A helical minibinder for 3-hydroxyisobutyryl-CoA hydrolase

The starting design is a 92-residue minibinder that sits against 3-hydroxyisobutyryl-CoA hydrolase from Corynebacterium, mainly through its fourth helix. All structures here, and all verdicts on whether a swap helps, harms or preserves binding, are computed rather than measured.

Target sequence: MLDGIVEHGPGYLDEIGLEQGESQLEALYEDIEATFTGSWAEIRERLDGEFGEKVQELTKQASPSSLVAAAELIAANASQDLAGALDNERRLGAVMVREPDFAEGVRAVLVDKDQAPKFAPEADPSKYRDVLR

Starting design: MKKEDFDDLQEIVDLALSGIPPDIDDYKEILDKTEKIMLRFASNEKDRREARKTFKNKRKLLDENPASFYLGGFFIFVSIILILLLFKKKHH

A model of the two together, with the target as the first chain:
């Protein structure tokens, strides 16, 4: 363990720190890839373990249809380059601004300011999938 | 990747998974951090130009229509996927 530091001098600690950060990011990336595959309905049924419980807690107050749309966008973008992925984002955004949950979010935050949106049940994924390439 | 970039990415992931941005200033900060990371990992000038244009338009939309930040969690998911794709490309 300490032998690496002696052989490489002070710069070795910086290199180890860099490698640890990349390993942590790769683990997060693997958790995200394993978790966010398929429709939101399929994803939420697989949420378990430490990462899955974190996702459940972080998404429990979200618009269900926004989560459905996000899952479809992630799936569509798997086969896209950067320009294609950003175009898909624009396409889906045009649909989302017409959603009832968009108006309810506006009401809860900007109009009534109660911070308590009452979102609609999750929409059918095809509504979002059909506008994505 | 620097430690600062990892901390920024982890914060972005946490906010994206919430689905509801906590306030508009936090969302603006996320846009800045996301653009910074995308520009660092972009492999060519065309992708950098497209990223700058996209995030400029996102900030303009937010300034003109603050209610648009409700798409924040949704757009953050997209940004996370794009960052992960760029990260894989740089490290493969």
């Amino acid at each position: 363990m300490l032998d690496g530091i002696v052989e490489h001098g002070p710069g070795y600690l910086d290199e180890i720190g860099l490698e640890q950060g990349e390993s942590q990011l790769e683990a997060l990336y693997e958790d995200i890839e394993a978790t966010f595959t398929g429709s939101w309905a399929e994803i939420r049924e697989r949420l378990d373990g430490e990462f899955g419980e974190k996702v459940q807690e972080l998404t429990k107050q979200a618009s269900p249809s926004s989560l459905v749309a996000a899952a479809e966008l992630i799936a569509a973008n798997a086969s896209q380059d950067l320009a294609g992925a950003l175009d898909n984002e624009r396409r889906l955004g045009a649909v989302m601004v017409r959603e009832p949950d968009f108006a309810e979010g506006v009401r809860a935050v900007l109009v009534d300011k109660d911070q308590a949106p009452k979102f609609a049940p999750e929409a059918d994924p095809s509504k979002y999938r059909d506008v994505l390439r | 990747m620097k430690k600062e970039d990892f901390d920024d990415l982890q914060e972005i992931v946490d906010l994206a998974l919430s689905g509801i941005p906590p306030d508009i200033d936090d969302y603006k900060e996320i846009l800045d951090k996301t653009e910074k990371i995308m520009l660092r990992f972009a492999s060519n000038e065309k992708d950098r130009r497209e990223a700058r244009k996209t995030f400029k338009n996102k900030r303009k939309l937010l300034d003109e229509n603050p209610a648009s930040f409700y798409l924040g969690g949704f757009f953050i998911f997209v940004s996370i996927i794009l960052i992960l794709l760029l990260f894989k490309k740089k490290h493969h």

The binder's fourth helix lays a largely hydrophobic face, from Ala67 to Lys88, across a helical target surface that includes Tyr29, Leu73, Met96 and Phe102. The binder's first helix rests on target Leu25. Its third meets target Leu82 and Leu86, and its Lys58 forms a salt bridge with target Glu89.

1. The first trial combines p.Lys2Arg, p.Ile20Phe and p.Phe75Trp. Binder Lys2 grazes target Leu18, Ile20 has no lasting partner, and Phe75 lies against target Glu89 and Gly93. Were the binder to take on these swaps, the predicted result would be essentially no change in binding, so the start remains the running best. Arg2 finds no partner, Phe20 brushes target Gln61, and Trp75 only skims Glu89 and Gly93. The larger rings appear to add little useful packing.

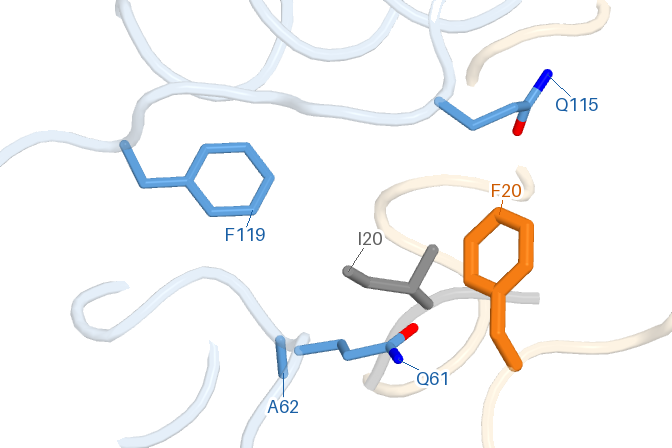
The p.Ile20Phe swap near target Gln61, Ala62, Gln115 and Phe119, with the old side chain gray, the new one orange and target residues blue. Here and below, any dashes link polar atoms that lie close in one sampled model; the description keeps to bonds found in a majority of the models.

2. The swap p.Ser79Arg replaces a fourth-helix serine that has no stable contact with the target. Once it is introduced, the design becomes a tighter binder in the prediction, and the new running best. Arg79 forms a salt bridge with target Glu89, and the pose shifts, bringing binder Met38 onto target Leu86. The long, positive side chain probably helps by reaching a carboxylate that serine cannot.

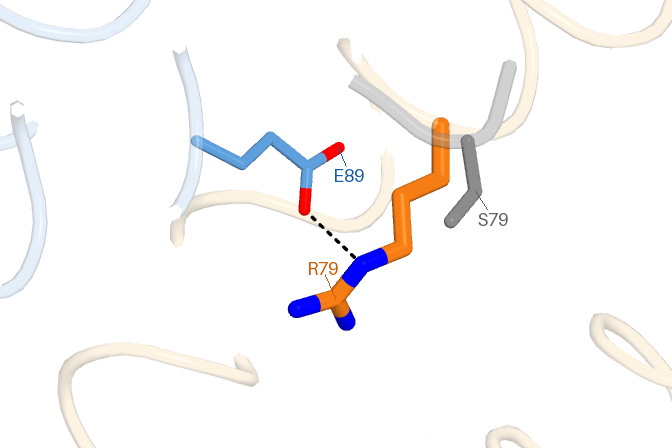
The p.Ser79Arg swap beside target Glu89.

3. In the binder's first helix, p.Leu17Phe enlarges a residue that now rests on target Lys54. When it comes to this swap, predicted binding gets worse, and the leucine stays. Phe17 touches both Lys54 and Leu58 of the target, but binder Met1, Val13 and Asp47 lose packing elsewhere. Accommodating the ring may cost more than its local contact returns.

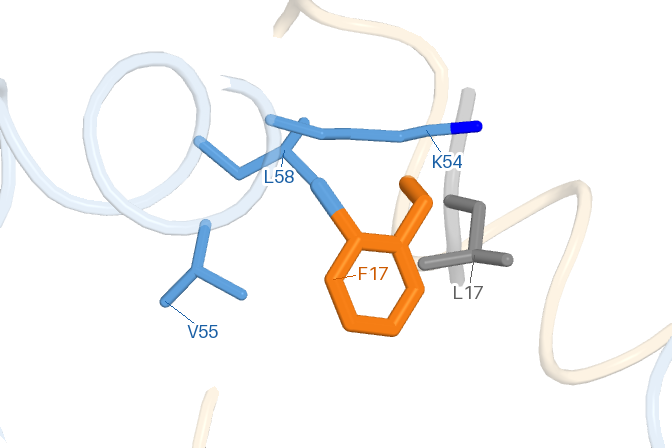
The p.Leu17Phe swap with target Lys54, Val55 and Leu58.

4. The swap p.Ala42Pro alters a binder loop residue in faint contact with target Leu82. Owing to it, the modelled complex weakens, and the alanine is kept. Pro42 sits more fully on that leucine, yet binder Met38 leaves target Leu86 and Met1 loses its packing on target Glu22. Proline restricts the backbone, which may disturb how the adjoining helices lie.

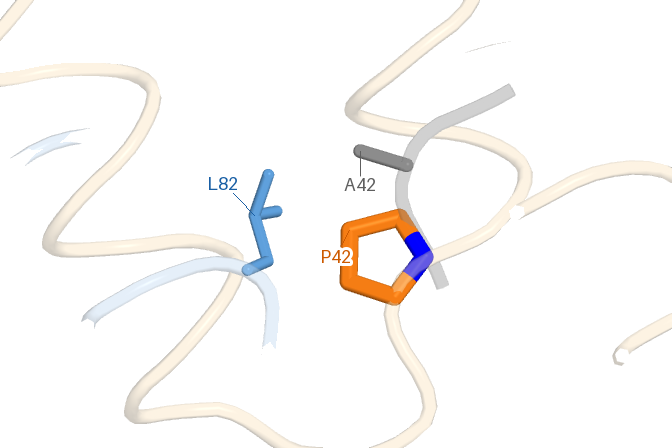
The p.Ala42Pro swap next to target Leu82.

5. With p.Leu17Lys, a charged side chain replaces the binder leucine lying against target Lys54. Were the binder to adopt it, the expected result would be much the same binding, and the running best stands. Lys17 only grazes target Pro10, while small gains and losses occur elsewhere. The leucine's contact therefore seems dispensable, although the position does not accept every replacement.

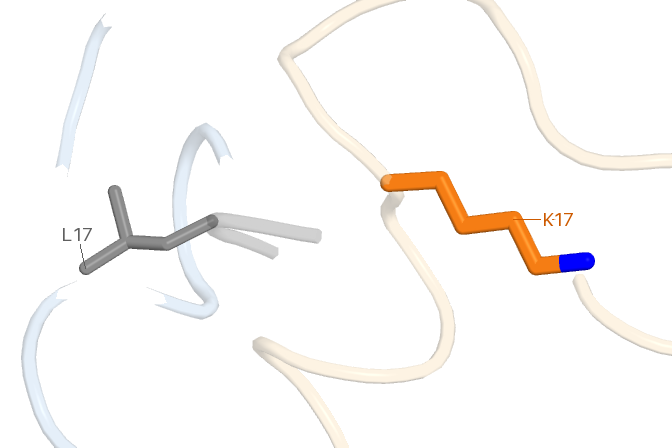
The p.Leu17Lys swap, with the old binder laid onto the new pose and no target residue near enough to draw.

6. This trial joins p.Asp63Ser, p.Leu71Phe and p.Gly72Leu. Of the old binder residues, only Leu71 has steady partners, target Met96 and Phe102. Once the swaps are introduced, the design becomes a weaker binder by prediction and is set aside. The pose shifts, and Phe71 meets target Ser66, Asp101 and Phe102 but leaves Met96. Ser63 and Leu72 engage nothing. Added bulk may reseat the fourth helix, but no one swap can be blamed.

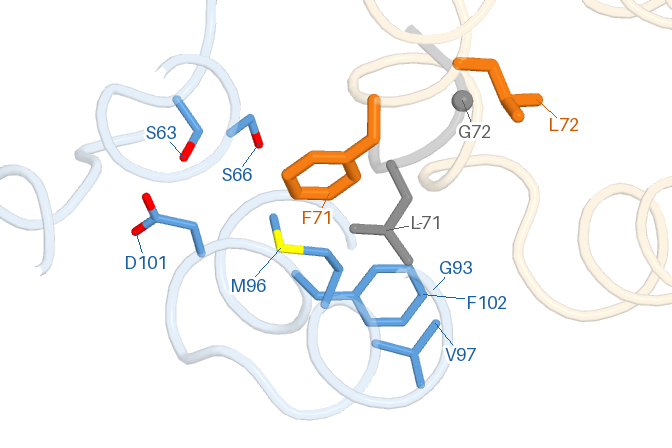
The p.Leu71Phe and p.Gly72Leu swaps with target Ser63, Ser66, Gly93, Met96, Val97, Asp101 and Phe102.

7. Next come p.Leu17Val, p.Phe74Thr and p.Lys88Tyr. Binder Leu17 touches target Lys54, Phe74 touches Ser66, and Lys88 lies on Tyr29 while pairing with Glu33. With this set, computed binding gets worse, and the running best is unchanged. The variant cannot be placed on the target with confidence, so its contacts are unknown. Putting a small polar residue in the hydrophobic face and removing a charge are both plausible costs.

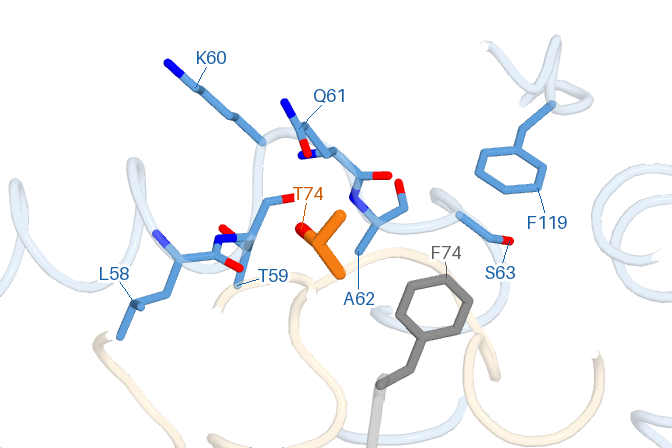
The p.Phe74Thr swap, with the variant laid onto the earlier design's pose, near target Leu58, Thr59, Lys60, Gln61, Ala62, Ser63 and Phe119.

8. The swap p.Ile20Gln makes a binder loop residue polar where it has no regular target contact. Owing to it, the complex is predicted to weaken, so the isoleucine remains. Gln20 also lacks a partner, but the pose moves and binder Asp47 comes off target Leu82. No contact at position 20 explains the result, and the effect may be indirect.

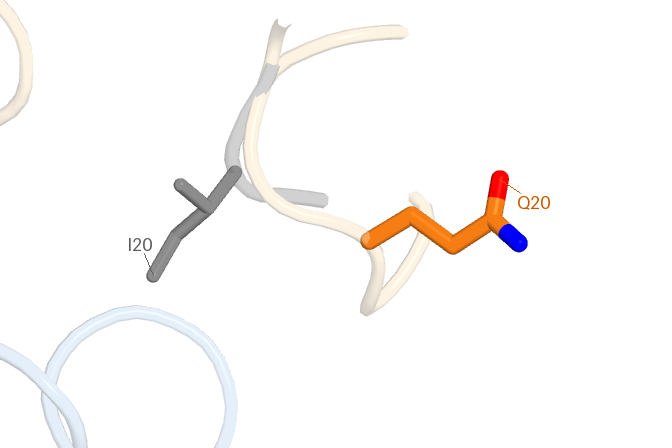
The p.Ile20Gln swap, with the old binder laid onto the new pose and no target residue within drawing range.

9. In the binder's third helix, p.Glu50Ala trims a glutamate that lies against target Ala83. Were the binder to take on this swap, the result would be a large improvement in predicted binding, and it enters the running best. Ala50 keeps the Ala83 contact, while binder Phe6 gains target Leu25 and Phe75 gains Gly93. A methyl group probably suits this nonpolar spot better than a carboxylate, which is costly to shield from water and may be repelled by nearby target Asp81.

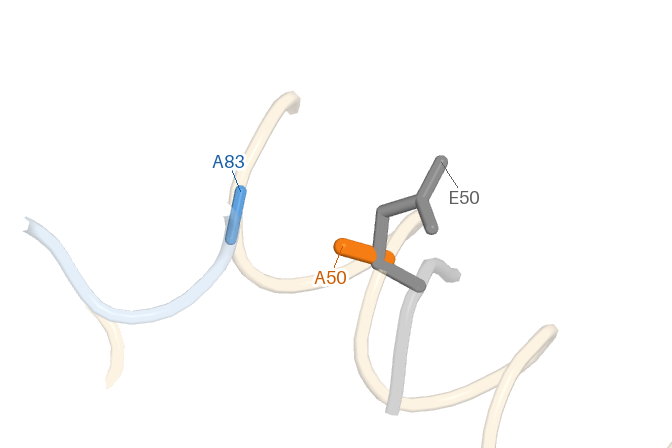
The p.Glu50Ala swap against target Ala83.

10. The swap p.Phe75His changes a binder ring that by now nestles among target Leu73, Glu89, Leu92 and Gly93. Once it is introduced, the design is expected to bind more weakly, and the phenylalanine is retained. His75 holds no lasting contact, the pose shifts, and binder Phe69 and Tyr70 lose packing too. The site seems to need a sizeable hydrophobic ring, which fits the earlier tolerance of tryptophan alongside other swaps.

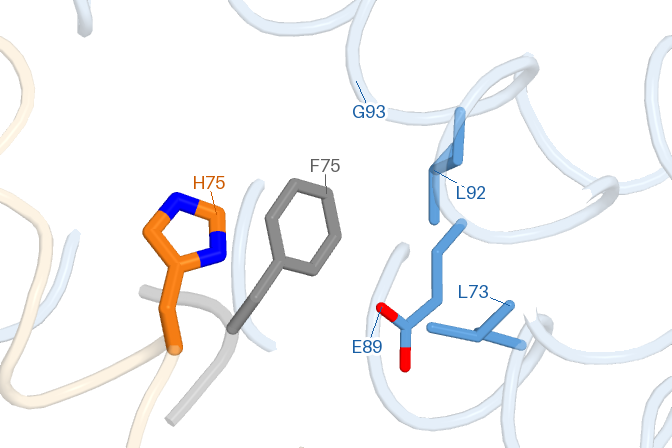
The p.Phe75His swap among target Leu73, Glu89, Leu92 and Gly93.

11. The swap p.Arg79Lys keeps the charge of the binder residue paired with target Glu89. Here predicted binding gets worse, and arginine stays. Lys79 still makes the salt bridge, but binder Phe69, Tyr70 and Ile81 lose contacts along the fourth helix. Charge alone appears insufficient; arginine's greater reach and broad guanidinium group may hold the helix in a better position.

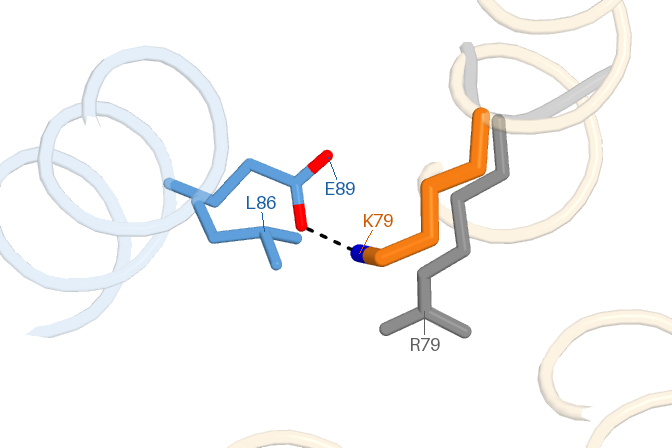
The p.Arg79Lys swap with target Leu86 and Glu89.

12. This trial applies p.Ala51Ile, p.Lys58Phe and p.Lys88Asn together. Binder Ala51 brushes target Leu86, Lys58 pairs with Glu89, and Lys88 rests on Tyr29. Owing to these swaps, the modelled complex weakens greatly, and none is carried forward. Ile51 reaches target Leu82 and Asn88 stays on Tyr29, but Phe58 has no partner, and binder Asp47 loses its hydrogen bond to the backbone of target Ala83. The broken salt bridge is a likely contributor, though crowding by the isoleucine could also matter.

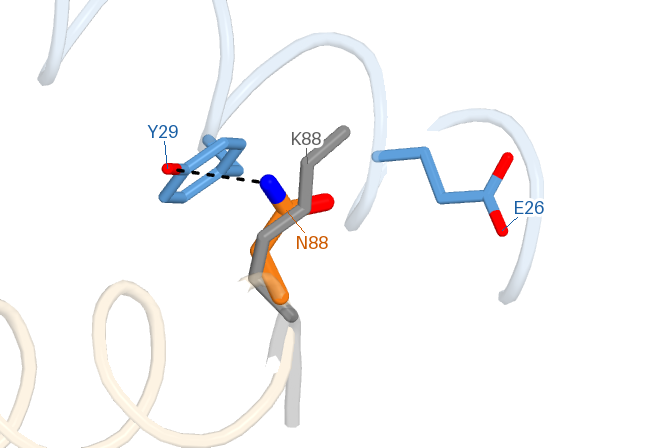
The p.Lys88Asn swap near target Glu26 and Tyr29.

13. The swap p.Lys88Arg lengthens the binder side chain lying on target Tyr29. Were the binder to adopt it, the computed result would be little or no change in binding, so the running best keeps lysine. Arg88 stays on Tyr29 and adds salt bridges with target Glu26 and Glu33. These pairs may be exposed enough for water to offset their benefit.

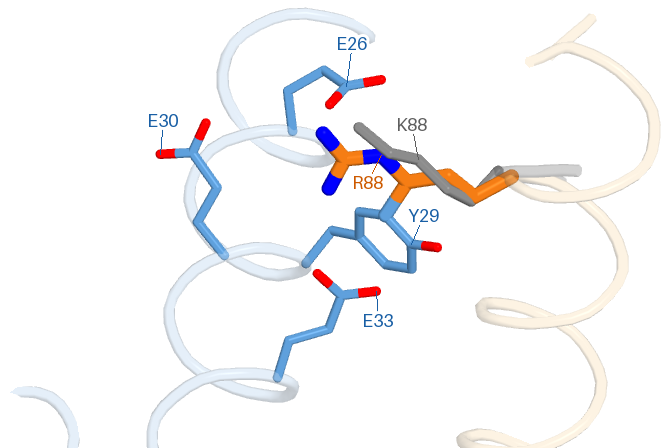
The p.Lys88Arg swap with target Glu26, Tyr29, Glu30 and Glu33.

14. With p.Leu71Trp, a large ring replaces the binder leucine that contacts target Gly93, Met96, Val97 and Phe102. Once it is introduced, the design is predicted to be neither an appreciably tighter nor a weaker binder, and leucine remains. Trp71 keeps Met96 and Phe102 and reaches Ser66, but gives up Gly93 and Val97. It seems to trade one patch for another. Bulk here is thus unlikely to be the whole explanation for trial 6.

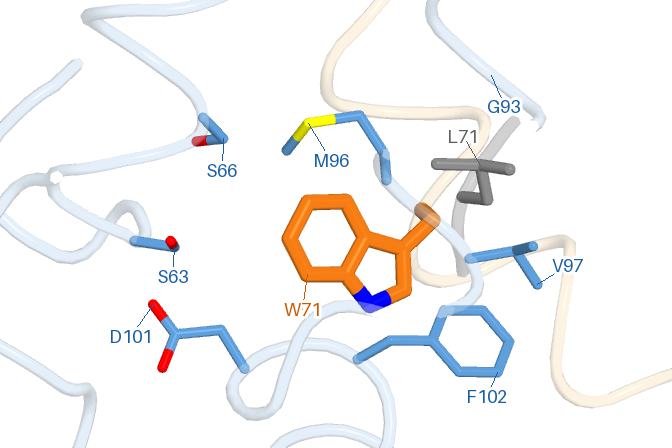
The p.Leu71Trp swap with target Ser63, Ser66, Gly93, Met96, Val97, Asp101 and Phe102.

15. This trial combines p.Lys46Arg, p.Phe74Leu and p.Leu85Arg. Binder Lys46 pairs with target Asp81 and touches Ala83, Phe74 covers Ser66, Ala69, Ala70 and Met96, and Leu85 grazes Tyr29. With these swaps, predicted binding gets much better, giving a new running best. Arg46 preserves the lysine's contacts, and Leu74 keeps all of its predecessor's except Ala69. Arg85 lies on Tyr29 and hydrogen-bonds to the backbone of target Asn77 and Gln80. That anchoring is an attractive explanation, but the credit belongs to the set.

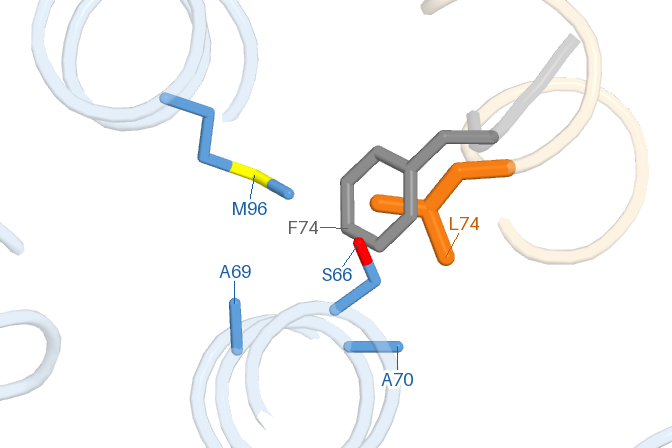
The p.Phe74Leu swap against target Ser66, Ala69, Ala70 and Met96.

16. Here p.Arg46Glu, p.Arg85Phe and p.Phe87Trp are made together. Binder Arg46 engages target Asp81 and Ala83, Arg85 holds Tyr29 and the backbone of Asn77 and Gln80, and Phe87 rests on Glu22 and Glu26. Under these swaps, the modelled complex stays about as strong as before, and the running best stands. Glu46 loses the salt bridge and only brushes Ala83, Phe85 keeps Tyr29 without the hydrogen bonds, and Trp87 retains both glutamates. Either aromatic packing compensates, or those polar links matter less than they appear to.

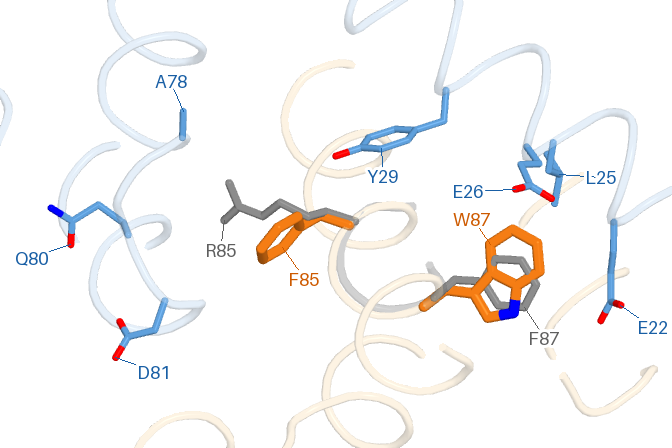
The p.Arg85Phe and p.Phe87Trp swaps with target Glu22, Leu25, Glu26, Tyr29, Ala78, Gln80 and Asp81.

The best design overall comes from trial 15 and carries p.Lys46Arg, p.Glu50Ala, p.Phe74Leu, p.Ser79Arg and p.Leu85Arg. It is predicted to bind far better than the start, and its interface is modelled with confidence.

Final design: MKKEDFDDLQEIVDLALSGIPPDIDDYKEILDKTEKIMLRFASNERDRRAARKTFKNKRKLLDENPASFYLGGLFIFVRIILILRLFKKKHH

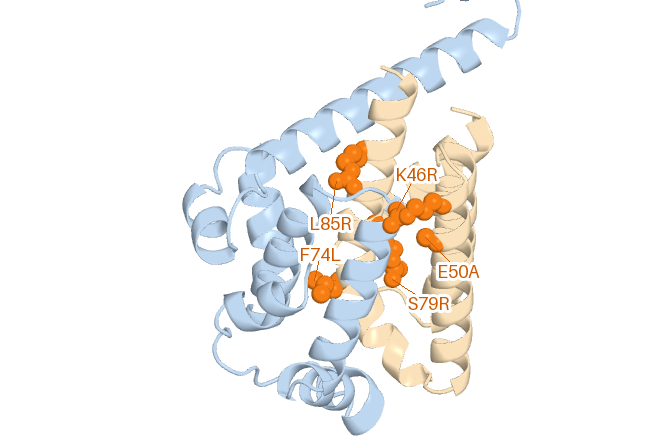
The whole final complex, with the target pale blue, the binder pale orange and side chains that differ from the start as orange spheres.

For this target, the predictions favor a hydrophobic fourth helix flanked by positive charges. Binder Tyr70, Leu71, Leu74 and Phe75 cover the target surface around Leu73, Met96 and Phe102, while Phe77, Ile81 and Leu84 continue the face toward Ile32 and Tyr29. Position 75 prefers a hydrophobic ring, whereas 71 accepts leucine or tryptophan. The clearest single preferences are arginine at 79, facing target Glu89, and alanine rather than glutamate at 50, facing target Ala83. Lys58, also paired with Glu89, seems worth keeping. Arginines at 46 and 85 and leucine at 74 are supported only as a group, and neither arginine appears indispensable.

The predictions discourage histidine at binder position 75, lysine at 79, proline at 42, phenylalanine at 17 and glutamine at 20. They also warn against adding bulk or salt bridges for their own sake, since a new local contact is worth little if the surrounding helices sit less well on the target.